The target was the Mrr N-terminal domain-containing protein from Sphingobacteriaceae.

Target sequence: MATKEQIKAEIFFSMFKRLHAPVINDIVVVGIVRALLNKKYQYHLDTDEFNTIGDELADAHLFRWNDNGQLALTAEGLAYMTRFK

Starting minibinder: MSEEEFVRELREMLKFAKANGADRYLLNVIYQMSSEDFDDEDKRELFRFVLRLFRRFVRRLRRRRQ

This is the structural model for those sequences.
């Protein structure tokens, strides 16, 4: 079982585990997040649940939905990540 | 496919993508897949995904040169 906070944490974790430091407009790769949650919590994240969590993150201004329907990092989200570490 | 061959194929994709100007999204997906210890089922799903993105990139690259 994974809590909503754990799912959000894995979304942010996926942004840290990249070749280059995350920047504004970097995109969440849902498949990576889903695999991380399965590995750590044996939890299957479905699309509706991801979209709900994404909406919460967008309401908090940490991410935004781009024109392709992808969850993209904002300036506020990037600043939050530096404290979350 | 052995773990060693899997990582080697991803690294070759990364090398090619870097050399040919792939965007941050593709580079980061390949990199993260090669650096995390996912279970085999997730690795296969992620590899199919990465391969689709990579092949699309290669097709676009070829069109641009024509």
């Amino acid at each position: 079982m994974a809590t909503k906070e754990q799912i959000k944490a894995e979304i942010f974790f996926s942004m840290f585990k990249r070749l280059h430091a995350p920047v504004i407009n970097d995109i969440v790769v849902v498949g990576i997040v889903r695999a991380l949650l399965n590995k750590k919590y044996q939890y299957h994240l479905d699309t509706d649940e991801f979209n709900t969590i994404g909406d919460e993150l967008a309401d908090a201004h940490l991410f935004r939905w781009n024109d392709n329907g992808q969850l993209a990092l904002t300036a506020e989200g990037l600043a939050y990540m530096t404290r979350f570490k | 496919m052995s773990e060693e061959e899997f990582v080697r194929e991803l690294r070759e994709m990364l090398k090619f993508a870097k050399a040919n100007g792939a965007d941050r999204y593709l580079l980061n997906v390949i990199y993260q897949m090669s650096s995390e210890d996912f279970d085999d089922e997730d690795k296969r799903e992620l590899f199919r995904f990465v391969l689709r993105l990579f092949r699309r990139f290669v097709r676009r690259l070829r069109r641009r040169r024509q």

Every structure and outcome here reflects a model's prediction, and none was measured at the bench.

With L14I+V29L, the predicted complex seemed far more loosely bound than the start. In binder helix 2, Val29 had rested against the target's own Val29, while Leu14 in helix 1 had no lasting contact. The candidate could not be placed reliably. Leucine may have been too long for the valine's niche, though Ile14 could also have disturbed the fold. The start remained the working design.

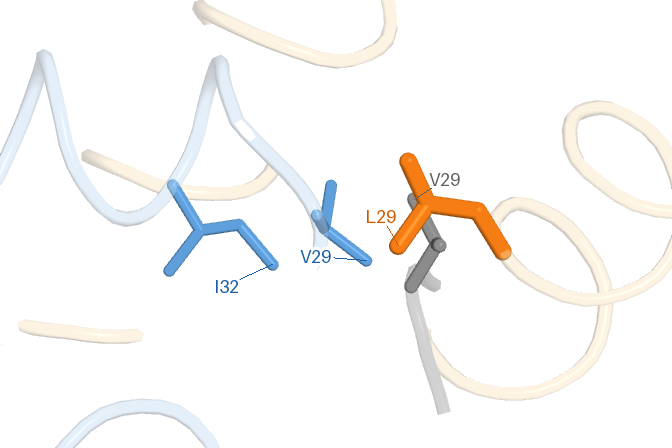
V29L beside target Val29 and Ile32, with the old side chain gray, the new one orange and target residues blue. Throughout, dashed lines are the polar contacts of just the one model drawn; only those that persist from model to model count as bonds in the text.

The verdict on N28L+Y31D was strongly destabilizing for predicted binding. In binder helix 2, Asn28 had hydrogen-bonded to the backbone of target Leu19 and touched Arg18, and Tyr31 had lain across both residues. No dependable pose emerged. Leucine's side chain cannot hydrogen-bond and aspartate lacks a broad ring, so either could have loosened the hold on this target loop.

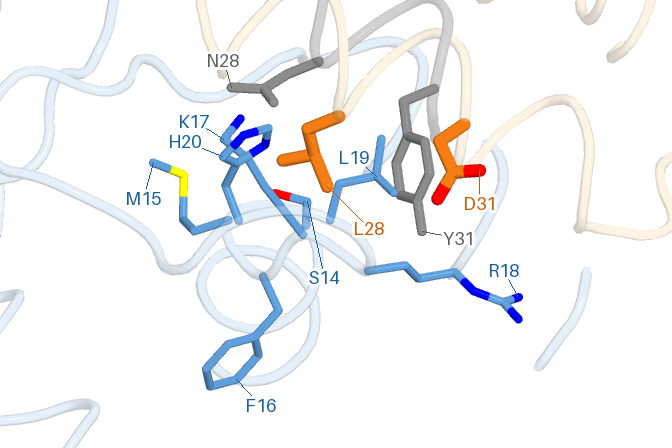
N28L+Y31D with the target stretch from Ser14 to His20.

For L27D+Y31H+Q32N, the model expected binding to fall steeply. Binder Leu27 had only grazed target Leu19, but Tyr31 had covered Arg18 and Leu19, and Gln32 had reached target Lys17 and Ile32. The candidate's position was uncertain. A smaller ring, a shorter amide and a new charge near a leucine plausibly all worsened the fit of helix 2.

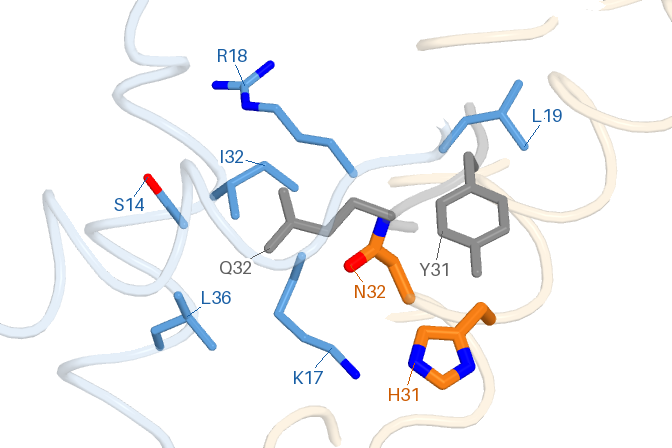
Y31H+Q32N laid onto the earlier pose, near target Lys17, Arg18, Leu19 and Ile32.

Upon R24M+Y31H, the complex was predicted to form less readily. Binder Arg24 had made a salt bridge to target Asp26, hydrogen-bonded to the Ala21 backbone and leaned on Val23. Methionine offers a long chain without the charge or hydrogen-bond donors. That was a likely cost, but the Tyr31 ring also shrank, and no trustworthy pose was available to separate the effects.

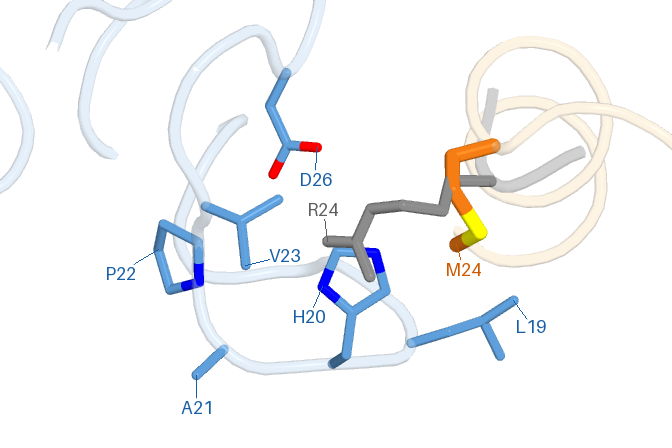
R24M near target Ala21, Pro22, Val23 and Asp26.

The call for K18E+D39Y was that predicted binding went sharply up. In the binder's loop, Asp39 had hydrogen-bonded to target Asn38. Tyr39 instead lay against Asn38 and Lys39 and hydrogen-bonded to Gln42. Binder position 18 only brushed target Leu19, before and after. The ring's added surface seemed the likelier cause, although Glu18 might also have suited the positive charge of target Lys17 and Arg18. Both mutations entered the working design.

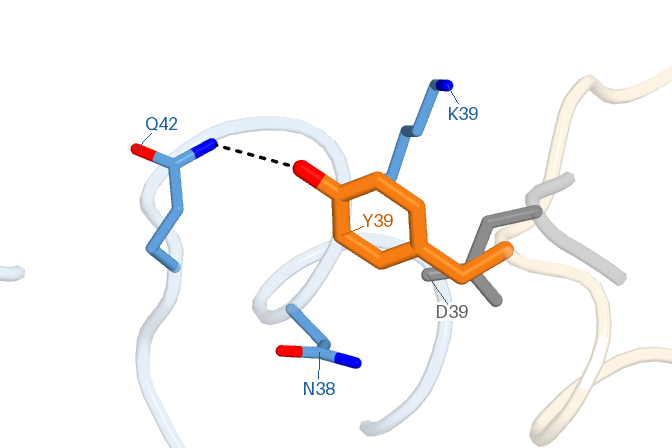
D39Y with target Asn38, Lys39 and Gln42.

The M33T+K43R mutant looked like an improvement in the model. Binder position 33 in helix 2 still only skimmed target Ile32, and position 43 in helix 3 still had no regular partner. Nearby, binder Gln32 gained a hydrogen bond to target Arg18. A smaller neighbour may have let it settle differently, but the mutated residues' own contacts did not explain the gain. Both mutations were carried forward.

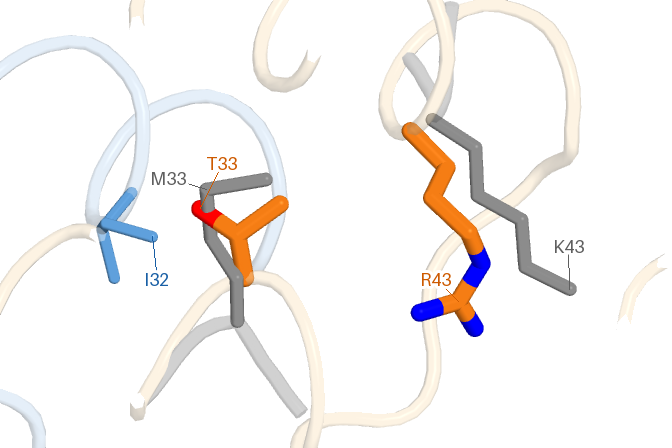
M33T+K43R, shown with target Ile32.

With N28Q+F38I, the modelled complex seemed much more loosely bound than the working design. Binder Asn28 had touched target Arg18, and Phe38 had reached from the loop onto target Ile32, Ala35 and Leu36, a nonpolar helix face. The model found no convincing placement. Both mutations kept the general chemistry, which suggested that length or shape mattered at one or both sites.

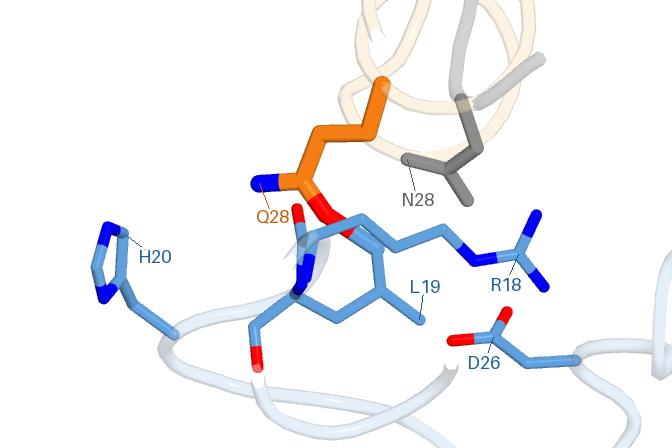
N28Q among target Arg18, Leu19, His20 and Asp26.

F38I+D40P was judged strongly destabilizing for computed binding. Binder Ile38 kept target Ile32 but lost Ala35 and Leu36, and position 40 stayed out of contact. The pose shifted: binder Tyr25 picked up target Asp26, and Tyr39 met Arg34 and hydrogen-bonded to Asn38, while Arg24 lost its hold on Ala21, Val23 and Asp26. Isoleucine probably underfilled the phenylalanine site, though proline could have redirected the start of helix 3.

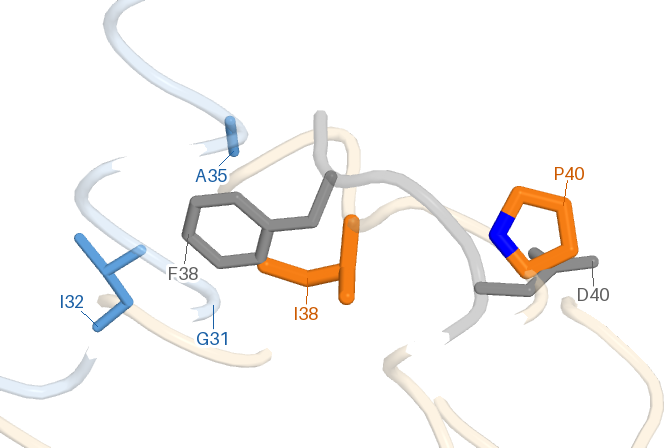
F38I+D40P near target Gly31, Ile32 and Ala35, with the old binder laid onto the new pose.

For N28R+Q32M+Y39F, binding was expected to fall a long way. Binder Gln32 had hydrogen-bonded to target Arg18 and the backbones of Ser14 and Lys17, whereas Met32 only touched Ile32. Binder position 28 moved from target Arg18 to Leu19, and Phe39 kept Asn38 but traded Lys39 for Arg34 and His44. Binder Glu36 left target Lys17 and took over the Lys39 salt bridge from Asp37. Losing the glutamine's hydrogen bonds was a plausible cause, though not tested alone.

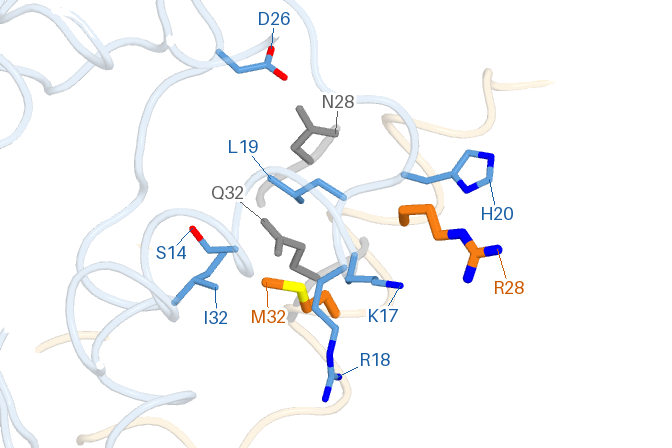
N28R+Q32M with target Ser14, Lys17, Arg18, Leu19 and Ile32.

Upon E36L+Y39F+F49R, the complex formed far less readily in the prediction. Binder Glu36 had lain against target Lys17, and Tyr39 against Asn38 and Lys39, while Phe49 in helix 3 had just reached Val29. The new arrangement was unresolved. Leucine removed a negative charge beside a lysine, and arginine put a charge where a ring may have supported the binder's core.

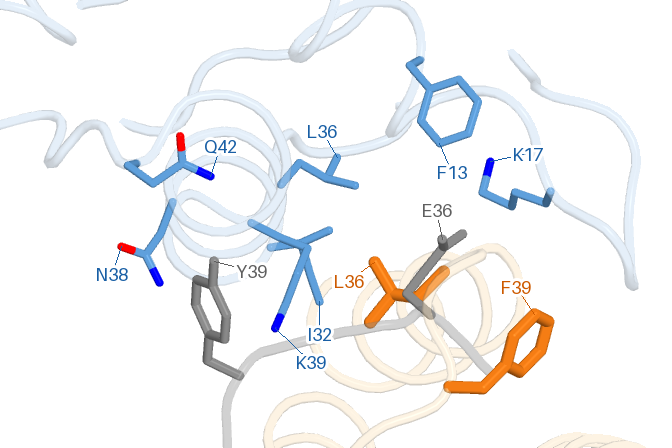
E36L+Y39F near target Lys17, Leu36, Asn38, Lys39 and Gln42.

The call for E18F+R24L was that predicted binding went sharply down. The binder adopted a different pose, in which neither new residue kept a lasting contact. Glu18 had scarcely met target Leu19, whereas Arg24 had engaged Ala21, Val23 and Asp26. Together with the earlier methionine candidate, this suggested that Arg24 helped set the binder's orientation through polar bonds that a nonpolar chain cannot make.

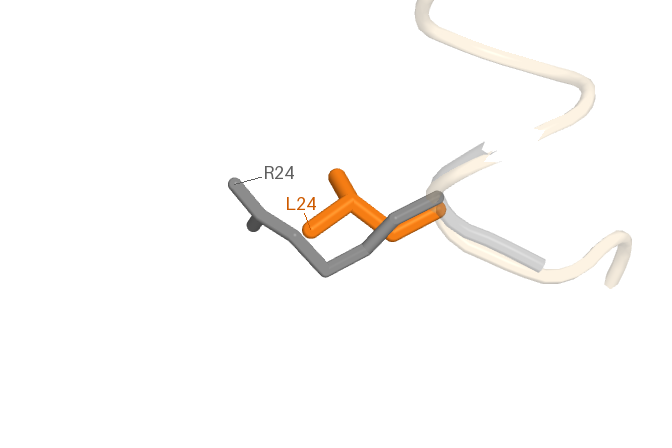
R24L with the old binder laid onto the new pose and no target residue close enough to draw.

The L14I+R24K+F38R mutant looked like a large step backward in the model, which could not settle on a pose. Binder Ile14 replaced a residue outside the interface. Lys24 kept the charge that suits target Asp26 but lacked arginine's forked hydrogen-bonding group. Arg38 put a charge where phenylalanine had covered nonpolar target Ile32, Ala35 and Leu36. That alone might have been enough, so tolerance for lysine remained unknown.

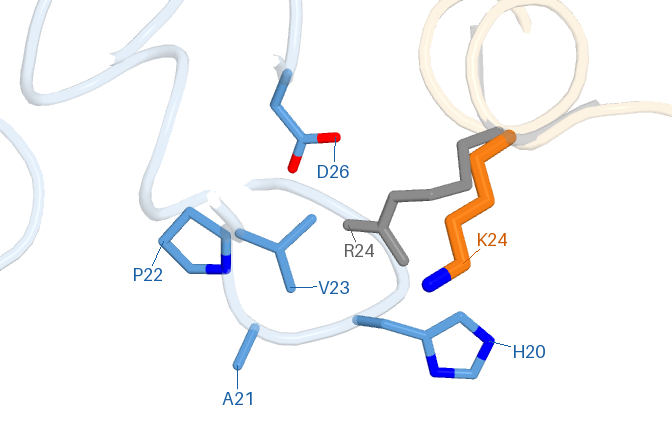
R24K laid onto the earlier pose, near target Ala21, Val23 and Asp26.

With F38M+D42S, the predicted complex seemed far more loosely bound. In binder helix 3, Ser42 preserved the aspartate's contact with target Ala35 and its hydrogen bond to Asn38. Met38 retained only Ala35, losing Ile32 and Leu36. Binder Tyr39 also slipped off target Lys39, which gained a backbone hydrogen bond with binder Asp37. The contacts pointed to the missing aromatic ring, although the lost charge at position 42 could have contributed.

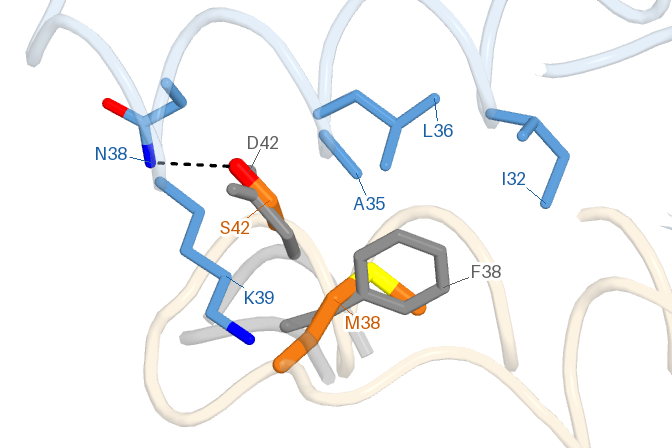
F38M+D42S with target Ile32, Ala35, Leu36, Asn38 and Lys39.

The verdict on Q32V+F38H+D42E was heavily destabilizing for modelled binding. No reliable placement was found, so only the old contacts offered clues. Valine could not reproduce the hydrogen bonds from binder Gln32 to target Ser14, Lys17 and Arg18. Histidine brought a smaller, more polar ring to the nonpolar patch, and glutamate may have overshot target Asn38.

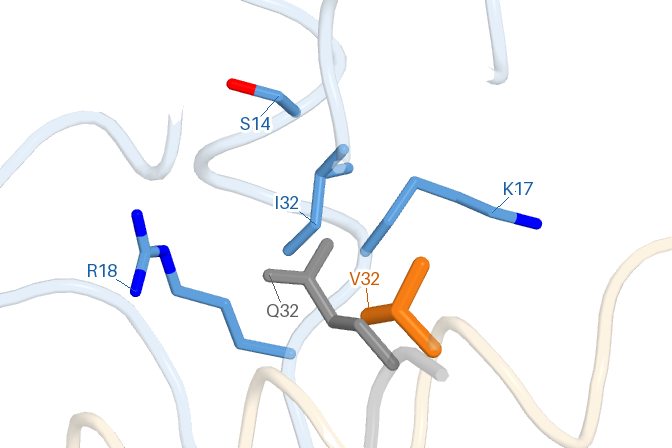
Q32V among target Ser14, Lys17, Arg18 and Ile32.

For F6I+V7I+F47Y, the model expected binding to rise. Binder positions 6 and 7 in helix 1 and position 47 in helix 3 had no persistent target contact before or after, so the interface did not explain the result. A change in how the binder's helices fitted together was one possibility. All three mutations joined the working design.

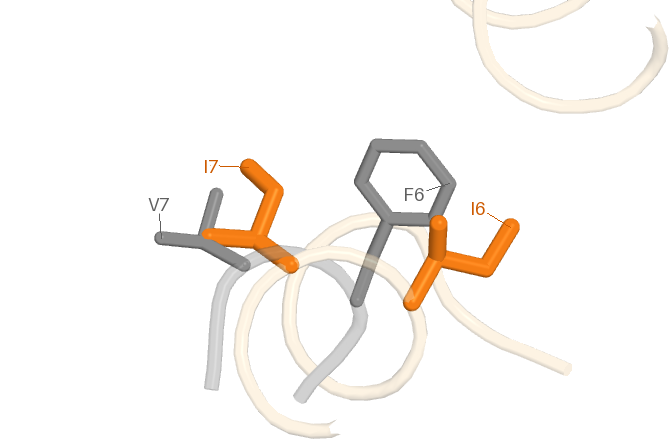
F6I+V7I, with no target residue near enough to draw.

Upon L27A+T33V, the complex was predicted to form about as readily. Binder Ala27 lightly brushed target Leu19 and now His20, and Val33 skimmed Ile32 as threonine had. Binder Asn28 gained a hydrogen bond to the target His20 backbone and Asp37 settled against Lys39, but Phe38 lost Ile32. These changes may have offset one another, and the mutations were not kept.

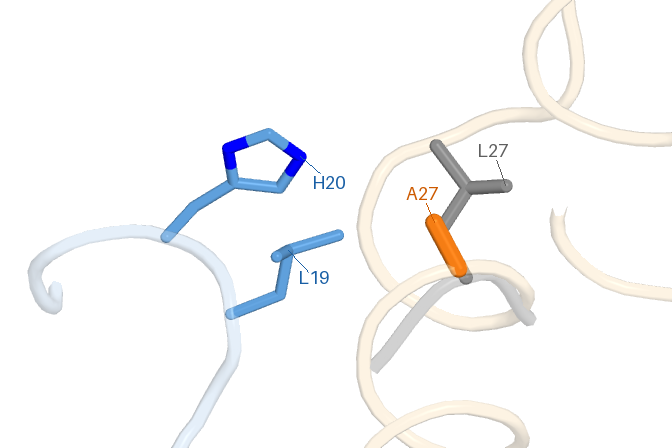
L27A beside target Leu19 and His20.

The call for Y25I+L46A was that computed binding went far down. Binder Tyr25 had covered target Ile27 and Val29, and Leu46 in helix 3 had fitted against Gly31 and Ile32. The candidate had no well-defined pose. Both mutations removed bulk, probably leaving nonpolar surface uncovered, especially at the glycine, which has no side chain to close a gap.

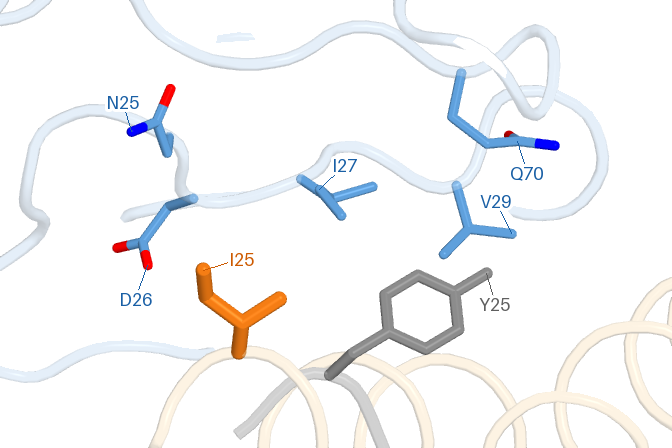
Y25I near target Asp26, Ile27, Val29 and Gln70.

The T33L+D42P mutant looked like a major step backward in the prediction. Binder Thr33 had hardly met target Ile32, while Asp42 had touched Ala35 and hydrogen-bonded to Asn38. The model could not position the candidate with confidence. Proline cannot supply that side-chain bond and may have distorted helix 3, while leucine may have crowded position 33.

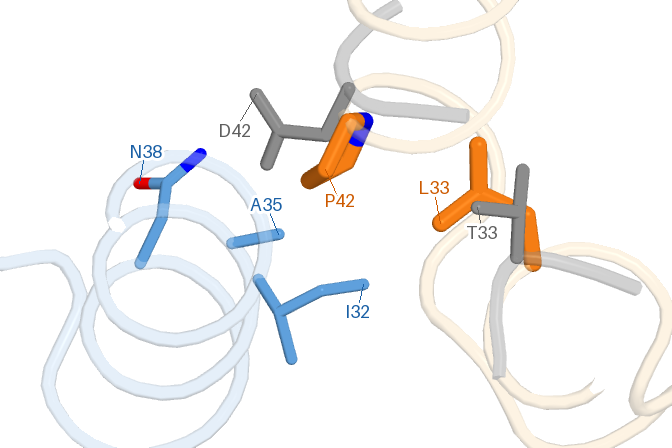
T33L+D42P laid onto the earlier pose, near target Ile32, Ala35 and Asn38.

The best design overall carried F6I+V7I+K18E+M33T+D39Y+K43R+F47Y. It was predicted to bind far better than the start, with a confidently modelled interface.

Final sequence: MSEEEIIRELREMLKFAEANGADRYLLNVIYQTSSEDFYDEDRRELYRFVLRLFRRFVRRLRRRRQ

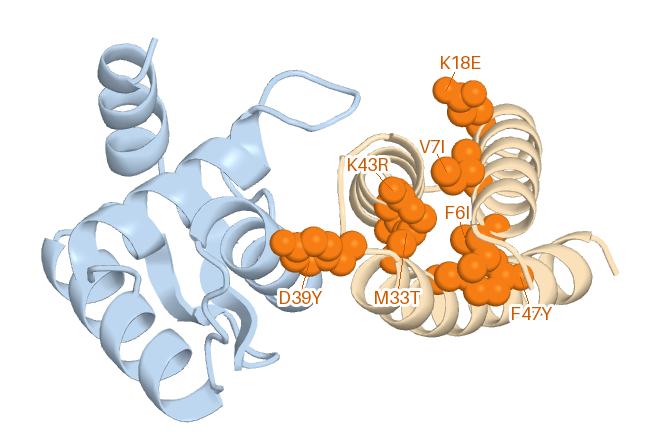
The whole final complex, with the target pale blue, the binder pale orange and side chains that differ from the start as orange spheres.

The predictions favored a binder that covered the target's nonpolar surface with large side chains: Phe38 on target Ile32, Ala35 and Leu36, Leu46 on Gly31 and Ile32, and Tyr25 on Ile27 and Val29. Tyrosine also suited binder position 31, over target Arg18 and Leu19, and position 39, over Asn38 and Lys39.

Around that surface, they favored polar groups of particular reach. Binder Arg24 linked target Asp26 and the Ala21 backbone, Asn28 bonded to the Leu19 backbone, and Gln32 bonded to Arg18 and the Ser14 backbone. Among the binder's acidic residues, Glu36 lay against target Lys17, Asp37 paired with Lys39, and Asp42 hydrogen-bonded to Asn38.

The predictions disfavored candidates that replaced binder Phe38, even with another nonpolar residue, or that altered Arg24, Asn28, Tyr31 or Gln32, trimmed Tyr25 and Leu46, or put proline in helix 3. Every candidate combined mutations, so these preferences remained inferences. Each predicted gain left those central residues intact and changed only the rim of the interface or positions away from it.